# Editing a minibinder against a bacterial anti-sigma factor antagonist

The binder covers a mostly helical surface of a bacterial anti-sigma factor antagonist, where nonpolar side chains lie beside lysines and an arginine. It has 85 residues and meets this surface with two helices. All structures and binding effects here are predictions from computer models, not measurements.

Target sequence: MDIRSAGDVKIPVIIPRVDAHTAKEVEAKLNDLVNGGSKRIVCDFSQNDYISSAGLRVFLQMLKIMQKSGGKIVLCSLKPQVKEVFDMAGFSQLFRIFDTEEDAVKEL

Starting binder: NNKSSKEQKEAIRKIMKQYQPTIKLLADVLDDMKEEMKKAKDDDDDDDEEEETEFMKEIIKFYRKLAKKQLKRIRKRMKKLAKQQ

The predicted pose of the binder on its target:
């Protein structure tokens, strides 16, 4: 999983498929960012085609971790089919979601 | 509501198929969250874990409300179906 930076903002590029097999690797990489002191995270979904309930759980746990650390996590660049999953799962109510990485970075 | 029992069952199956992916997703998220909360509670014994558990309980409540909302939509669709001829 590639991770970009824009100043203090870390931008993990979410992998094309987040399922029960890959979700733990995504979780480990996100935890490494937080453990490294990152307080501003923009998750770039431009490459993501699929996310399972296990993947959704990872991002829900990241909300908890970021709340505890005083940091912020936001999402961007969701493909339409993945956006529908996030709407069904109530992610639009839990996360700030941006159309582009640029907009997300500006709001942090 | 004078449809045959077979026609009513088929219409109900179509409605359930429409909503099944959403209900399954919400149920799977709830199950995964509850399993993670059990692991944290069993493995840890300090105040920090209790605060994290309370956050997870709030998320579980949110998903329960969301699932109830979907079930309510299904019930409304079934009531409309029972009234249609």
């Amino acid at each position: 999983m590639d991770i970009r930076s824009a100043g203090d903002v870390k931008i993990p590029v979410i992998i094309p498929r987040v399922d029960a097999h890959t979700a733990k690797e995504v979780e480990a990489k996100l935890n490494d960012l937080v453990n490294g002191g990152s307080k501003r995270i923009v998750c770039d979904f431009s490459q993501n085609d699929y996310i399972s309930s296990a993947g959704l759980r990872v991002f829900l746990q990241m909300l908890k971790i970021m709340q505890k650390s005083g940091g912020k996590i936001v999402l961007c660049s969701l493909k339409p089919q993945v956006k529908e999953v996030f709407d069904m799962a109530g992610f639009s109510q839990l996360f700030r979601i941006f159309d582009t990485e640029e907009d997300a970075v500006k709001e942090l | 509501n004078n449809k045959s029992s077979k026609e009513q069952k088929e219409a109900i199956r179509k409605i359930m198929k429409q909503y099944q992916p959403t209900i399954k997703l919400l149920a799977d998220v709830l199950d995964d969250m509850k399993e993670e909360m059990k692991k944290a509670k069993d493995d840890d014994d300090d105040d920090d874990e209790e605060e994290e558990t309370e956050f997870m309980k709030e998320i579980i409540k949110f998903y329960r409300k969301l699932a109830k909302k979907q079930l309510k939509r299904i019930r409304k669709r079934m009531k409309k179906l029972a009234k249609q001829q």

At the start, the binder's first helix lies across target Ser53, Leu56, Arg57, Leu60 and Met88. Its second runs from target Lys64 and Lys68 toward Ala89, Gly90, Gln93 and Leu94. Each round edits the parent, the best binder so far.

## Round 1: alanine in place of Asp32, glutamate in place of Met56

Binder Asp32, in the first helix, hydrogen-bonds to target Ser53 and rests against Arg57. Binder Met56, in the second, touches target Lys64. Carrying both edits, the binder forms a stronger predicted interaction than the parent and replaces it.

Ala32 gives up the hydrogen bond but still meets the arginine, while Glu56 forms a salt bridge with the lysine. That charge pairing may explain the gain, though neither edit is tested alone.

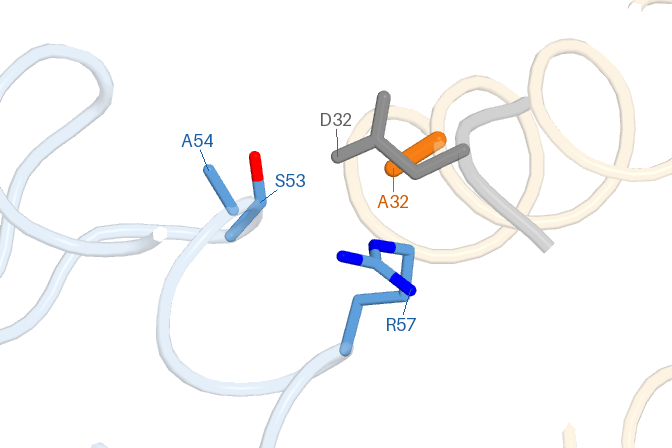
Alanine in place of Asp32 near target Ser53, Ala54 and Arg57, with the old side chain gray, the new one orange and target residues blue. Throughout, dashed lines are the polar contacts of just the one model drawn; the text goes by what most predictions agree on, which may be fewer bonds.

## Round 2: histidine in place of Leu26

Binder Leu26, in the first helix, only grazes target Met88 and Ala89. The histidine variant is a far stronger predicted hit and becomes the parent.

His26 hydrogen-bonds to the backbone of target Met88. Leucine's side chain cannot do this, so a marginal contact probably becomes a directional anchor. Elsewhere, binder Lys39 now lies near the similarly charged target Lys24.

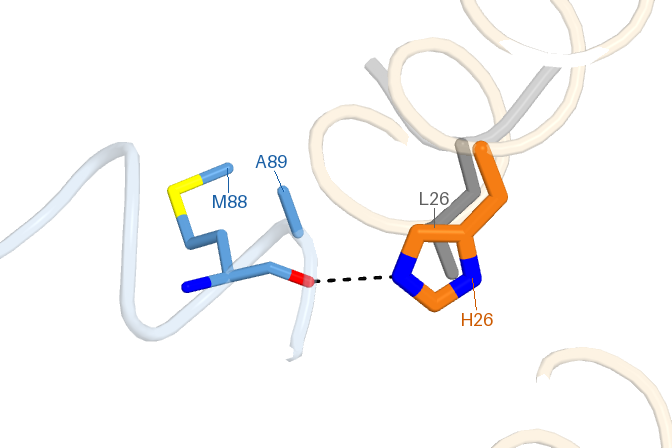
Histidine in place of Leu26, beside target Met88 and Ala89.

## Round 3: glutamate in place of Phe55

Binder Phe55, in the second helix, lies against target Leu60 and Lys64. With the parent as the baseline, glutamate lowers predicted affinity and is not kept.

Glu55 makes a salt bridge with target Lys68 but loses the ring's contacts. Other binder residues gain some packing, while Phe62 leaves target Gly90 and Gln93. The new charge pair apparently cannot repay the lost nonpolar cover.

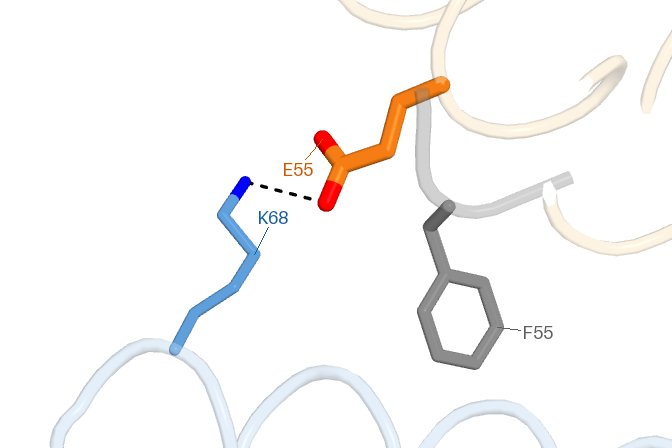
Glutamate in place of Phe55 near target Lys68, with the parent overlaid on the variant's pose.

## Round 4: isoleucine in place of Leu25, aspartate in place of Phe55

Binder Leu25, in the first helix, nestles among target Leu56, Met88 and Ala89, while Phe55 covers target Leu60 and Lys64. Judged against the parent, this variant's modelled hold is far looser, and it is dropped.

The binder shifts position. Ile25 loses target Leu56, Asp55 scarcely reaches target Lys68, and binder Phe62 again leaves target Gly90 and Gln93. Weakened nonpolar packing on both helices is a likely cause, with each edit's share unknown.

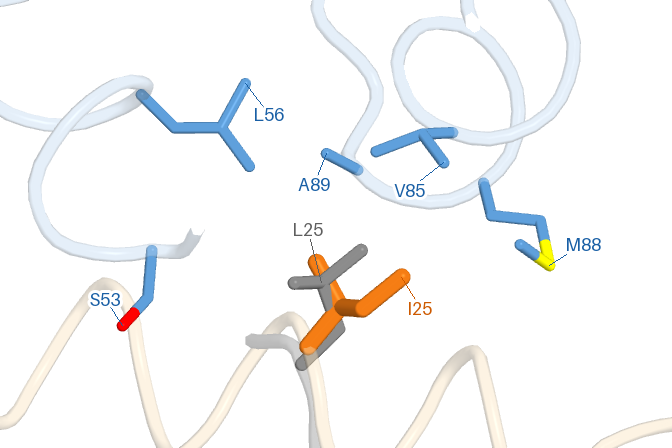
Isoleucine in place of Leu25, with target Ser53, Leu56, Val85, Met88 and Ala89.

## Round 5: alanine in place of Leu25, leucine in place of Phe55

The same binder positions change, one facing target Leu56, Met88 and Ala89, the other Leu60 and Lys64. If tested, this pair is expected to come out far behind the parent, which stays.

No reliable binding arrangement emerges. Both replacements are nonpolar but smaller, suggesting that size and shape matter at one or both sites.

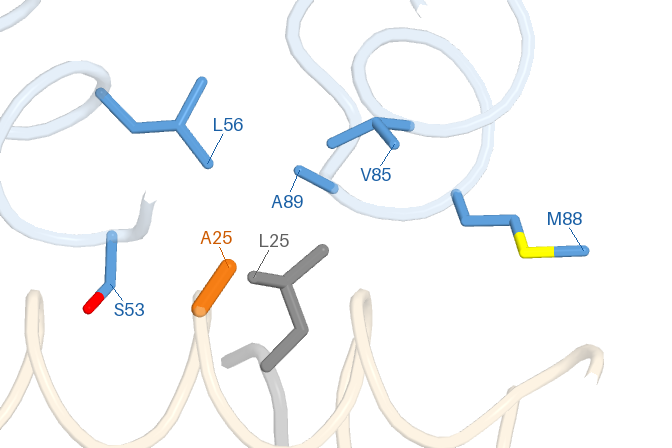
Alanine in place of Leu25, with target Ser53, Leu56, Val85, Met88 and Ala89.

## Round 6: leucine in place of Lys39

Binder Lys39, in the first helix, sits near target Lys24, positive charge facing positive charge. Carrying leucine, the binder forms a predicted interaction that about matches the parent's, so lysine stays.

Leu39 makes no consistent target contact. The repulsion it removes is probably mild, perhaps because flexible lysines can turn away into water.

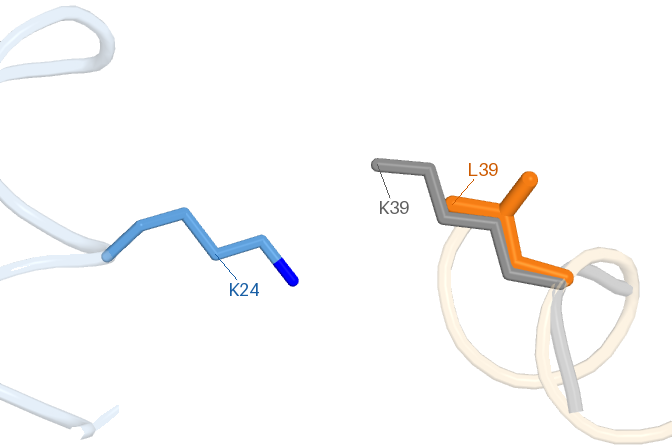
Leucine in place of Lys39, with target Lys24.

## Round 7: glutamate in place of Leu25

Binder Leu25, which touches target Leu56, Met88 and Ala89, now changes alone. The glutamate variant is a far weaker predicted hit than the parent and is discarded.

The model cannot place it with confidence. A carboxylate would likely have to shed water to enter this nonpolar patch, with little in return.

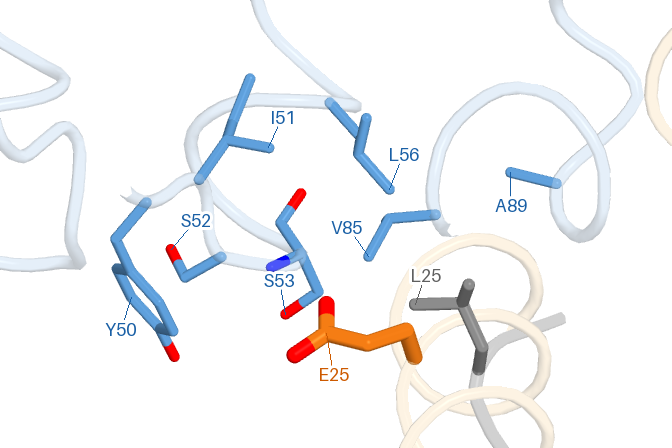
Glutamate in place of Leu25, with target Tyr50, Ile51, Ser52, Ser53, Leu56, Val85 and Ala89.

## Round 8: isoleucine in place of Leu25, glutamate in place of Tyr63

Binder Leu25 sits against target Leu56, Met88 and Ala89, and Tyr63, in the second helix, hydrogen-bonds to the backbone of that alanine. Relative to the parent, these edits sharply lower predicted affinity, and neither is kept.

The variant's placement is uncertain. Isoleucine branches closer to the backbone than leucine, and glutamate lacks tyrosine's ring and hydroxyl, so either could spoil the fit.

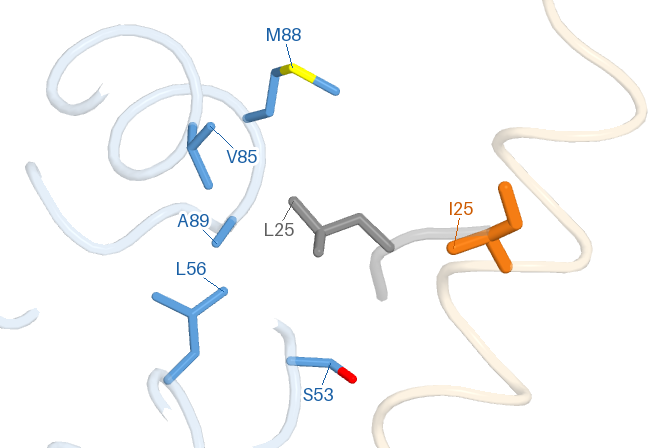
Isoleucine in place of Leu25, overlaid on the parent's pose with target Ser53, Leu56, Val85, Met88 and Ala89.

## Round 9: tryptophan in place of Tyr63

Binder Tyr63, with its hydrogen bond to the target's Ala89 backbone, changes alone. The variant's computed hold is far looser than the parent's, so tyrosine stays.

No dependable complex is found. Tryptophan is bulkier and holds its hydrogen-bond donor elsewhere, so an aromatic ring alone seems insufficient here.

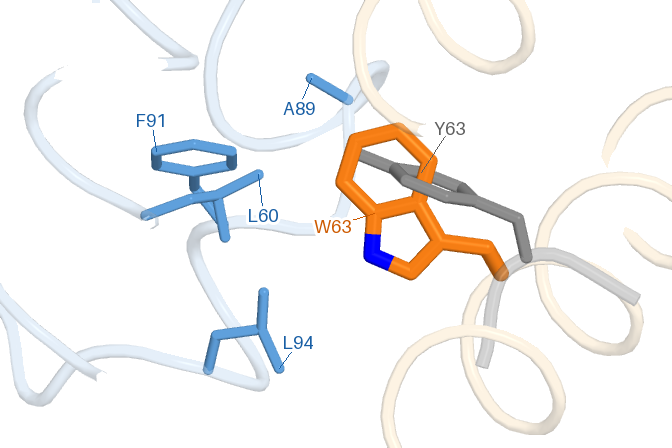
Tryptophan in place of Tyr63, with target Leu60, Ala89, Phe91 and Leu94.

## Round 10: alanine in place of Thr22 and of Met33

In the binder's first helix, Thr22 touches target Met88 and Met33 leans on target Arg57. The double edit is expected to come out far behind the parent and is set aside.

The model settles on no clear docking. Trimming both side chains may remove support at well-separated points on the helix, although one loss could dominate.

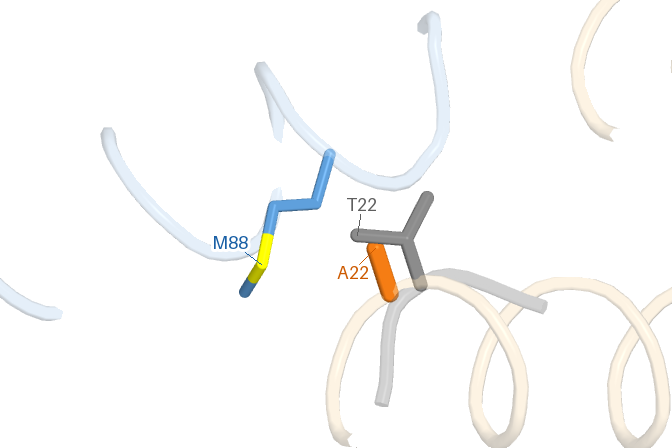
Alanine in place of Thr22, beside target Met88.

## Round 11: lysine in place of Asp28, alanine in place of Val29

Also in the first helix, binder Asp28 brushes target Ser53, and Val29 fits against target Ser53 and Leu56. With these edits, the predicted interaction is far weaker than the parent's, and both are dropped.

There is no trustworthy pose to inspect. Alanine may leave a gap over the target leucine, and the charge reversal may also cost something on this lysine- and arginine-bearing face.

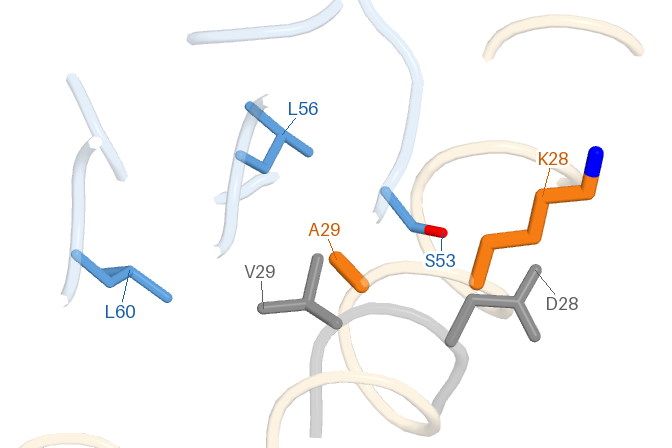
Lysine in place of Asp28 and alanine in place of Val29, with target Ser53, Leu56 and Leu60.

## Round 12: tryptophan in place of Glu56, tyrosine in place of Phe62

Binder Glu56 forms a salt bridge with target Lys64. Further along the second helix, Phe62 lies on target Gly90, Gln93 and Leu94. This variant is a far weaker predicted hit, leaving the parent unchanged.

Its position on the target is unresolved. Tryptophan cannot keep the salt bridge, and tyrosine's hydroxyl may crowd the ring's site, but these effects cannot be separated.

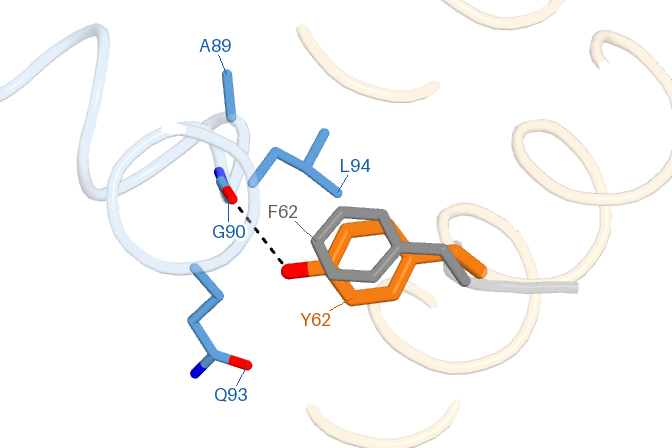
Tyrosine in place of Phe62, with target Ala89, Gly90, Gln93 and Leu94.

## Round 13: methionine in place of Phe62

Binder Phe62, spanning target Gly90, Gln93 and Leu94, now changes alone. Against the parent, methionine lowers predicted affinity and is not carried forward.

Met62 keeps target Leu94 and reaches Lys64, but leaves Gly90 and Gln93. A flexible chain probably covers the surface by the glycine less well than a flat ring.

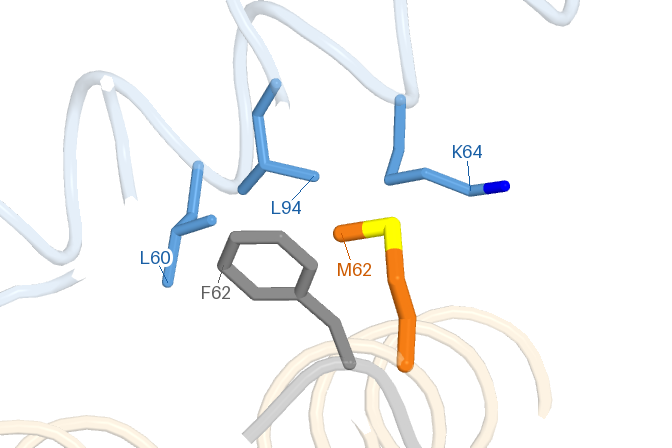
Methionine in place of Phe62 near target Leu60, Lys64 and Leu94, with the parent overlaid on the variant's pose.

## Round 14: isoleucine in place of His26

Binder His26 hydrogen-bonds to the backbone of target Met88. With isoleucine, the modelled hold is looser than the parent's, so histidine remains.

Ile26 only skims that methionine. Packing increases elsewhere, but binder Ile59 loses target Leu60. Both leucine and isoleucine trail histidine here, supporting the inference that the hydrogen bond is what counts.

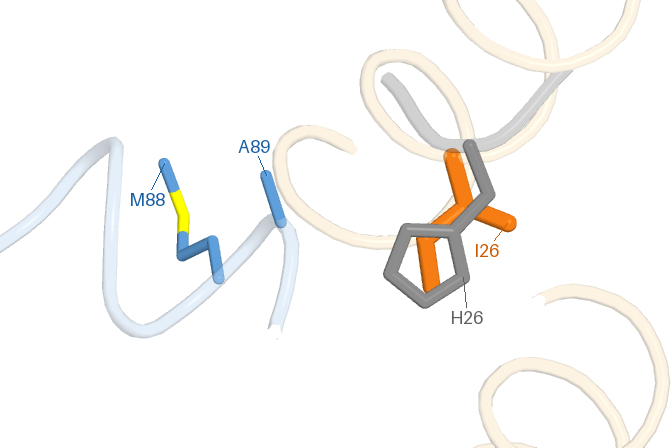
Isoleucine in place of His26, beside target Met88 and Ala89.

## Round 15: valine in place of Glu56, phenylalanine in place of Tyr63

Binder Glu56 pairs with target Lys64, and Tyr63 bonds to the target's Ala89 backbone. If tested, this variant is predicted to fall far behind the parent, which stays.

No convincing complex results. Valine removes the charge and phenylalanine the hydroxyl, so losing either polar link, or both, could be responsible.

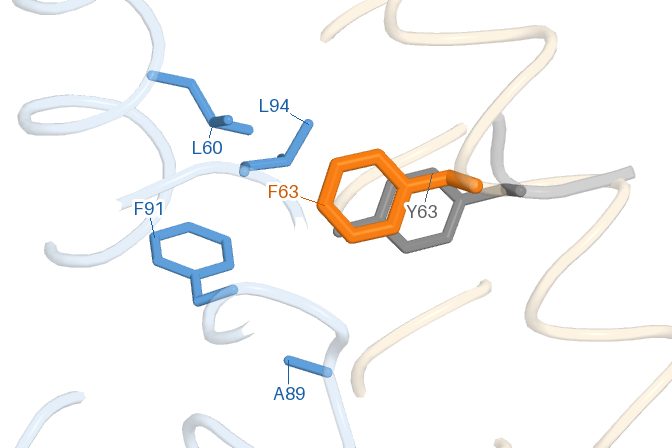
Phenylalanine in place of Tyr63, with target Leu60, Ala89, Phe91 and Leu94.

## Round 16: alanine in place of Phe62, glutamate in place of Lys69

In the second helix, binder Phe62 covers target Gly90, Gln93 and Leu94, while Lys69 just reaches Gln93. Carrying this pair, the binder forms a far weaker computed interaction than the parent, and neither edit survives.

The binding mode is uncertain. Losing the ring is the likelier cause, given the result with methionine, but the charge reversal may contribute.

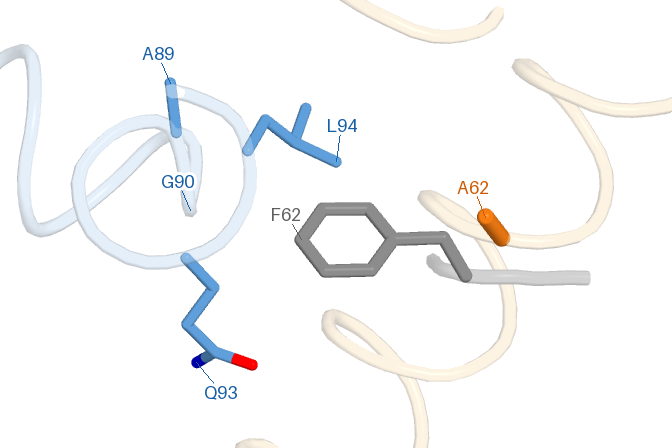
Alanine in place of Phe62, overlaid on the parent's pose with target Ala89, Gly90, Gln93 and Leu94.

## Round 17: leucine in place of Phe55, methionine in place of Leu66

Binder Phe55 rests on target Leu60 and Lys64, and Leu66, in the same helix, lightly touches target Gly90 and Gln93. The variant is a far weaker predicted hit than the parent and is dropped.

It cannot be placed reliably. Leucine may cover too little of the phenylalanine's site, though it is never tried without a second edit.

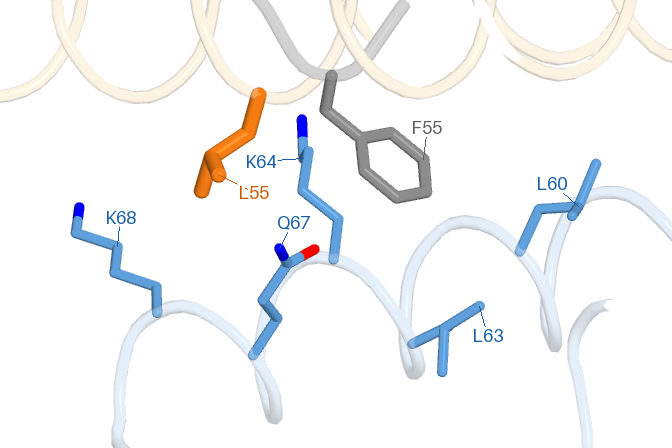
Leucine in place of Phe55, with target Leu60, Leu63, Lys64, Gln67 and Lys68.

## Round 18: glycine in place of Pro21, serine in place of Ala32

In the first helix, binder Pro21 grazes target Met88 and Ala32 meets target Arg57. With the parent as the baseline, these edits raise predicted affinity, and both are carried forward.

Gly21 and Ser32 touch the same target residues as before, so contacts do not explain the gain. Removing proline might let the helix settle differently, but neither edit is isolated.

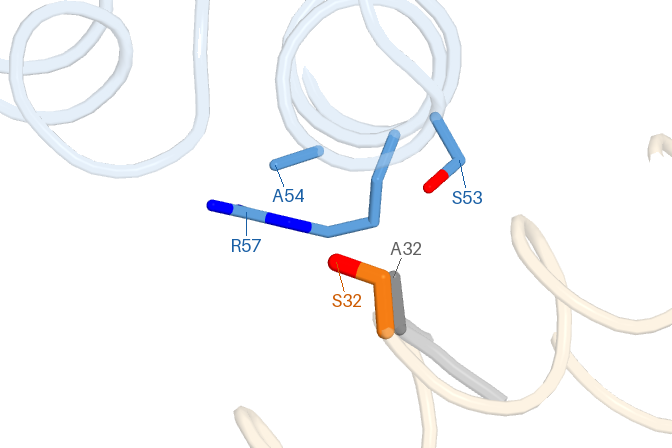
Serine in place of Ala32, with target Ser53, Ala54 and Arg57.

## Round 19: methionine in place of Ser32, tyrosine in place of Glu51

Binder Ser32 touches target Arg57. Glu51, in the second helix, lies against target Lys64 and Lys68 and forms a salt bridge with the latter. Judged against the parent, the variant's predicted hold is far looser, and it is not kept.

Met32 touches target Ser53 as well as Arg57, while Tyr51 finds no lasting contact. Despite some new contacts nearby, binder Thr22, Leu25 and Val29 lose target Met88, Leu56 and Ser53, respectively. The missing salt bridge, a helix displaced by methionine, or both may be responsible.

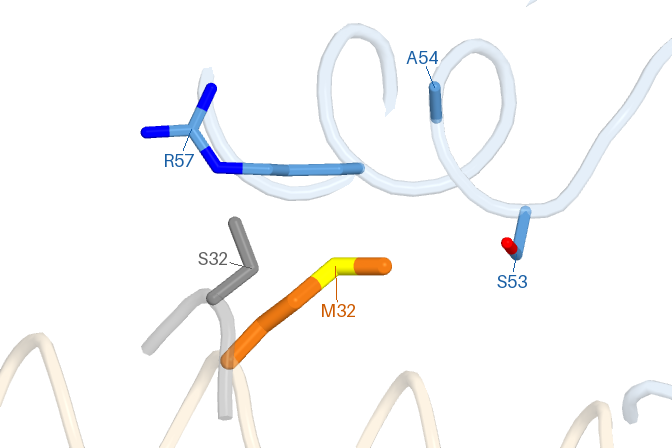
Methionine in place of Ser32 near target Ser53, Ala54 and Arg57, with the parent overlaid on the variant's pose.

## The resulting binder

The best design overall comes from round 18, with glycine in place of Pro21, histidine in place of Leu26, serine in place of Asp32 and glutamate in place of Met56. Its interface is modelled with confidence, and its predicted binding is far stronger than the starting binder's.

Final binder: NNKSSKEQKEAIRKIMKQYQGTIKLHADVLDSMKEEMKKAKDDDDDDDEEEETEFEKEIIKFYRKLAKKQLKRIRKRMKKLAKQQ

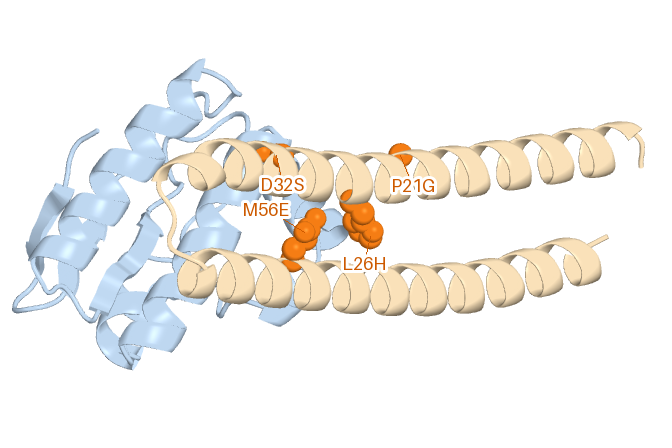
The final complex, with the target pale blue, the binder pale orange and side chains that differ from the start as orange spheres.

## What this target wants from a binder

The predictions favor well-fitted nonpolar packing alongside hydrogen bonds to the target's backbone. The clearest preferences are binder Leu25 against target Leu56, Met88 and Ala89; Phe55 over target Leu60 and Lys64; and Phe62 across target Gly90, Gln93 and Leu94. Binder His26 and Tyr63 supply the hydrogen bonds, to target Met88 and Ala89 respectively.

Paired edits lend weaker support to keeping binder Thr22, Val29 and Met33, a small residue at position 32, and glutamates at 51 and 56 near the target's lysines. Glu51 pairs with target Lys68 in the final model, although the earlier Glu56 salt bridge is not evident there. Binder position 39 appears to matter little.

The predictions argue against putting a charge at binder position 25, trading either phenylalanine ring for a smaller or charged side chain, and replacing His26 or Tyr63 with residues that cannot reproduce their hydrogen bonds.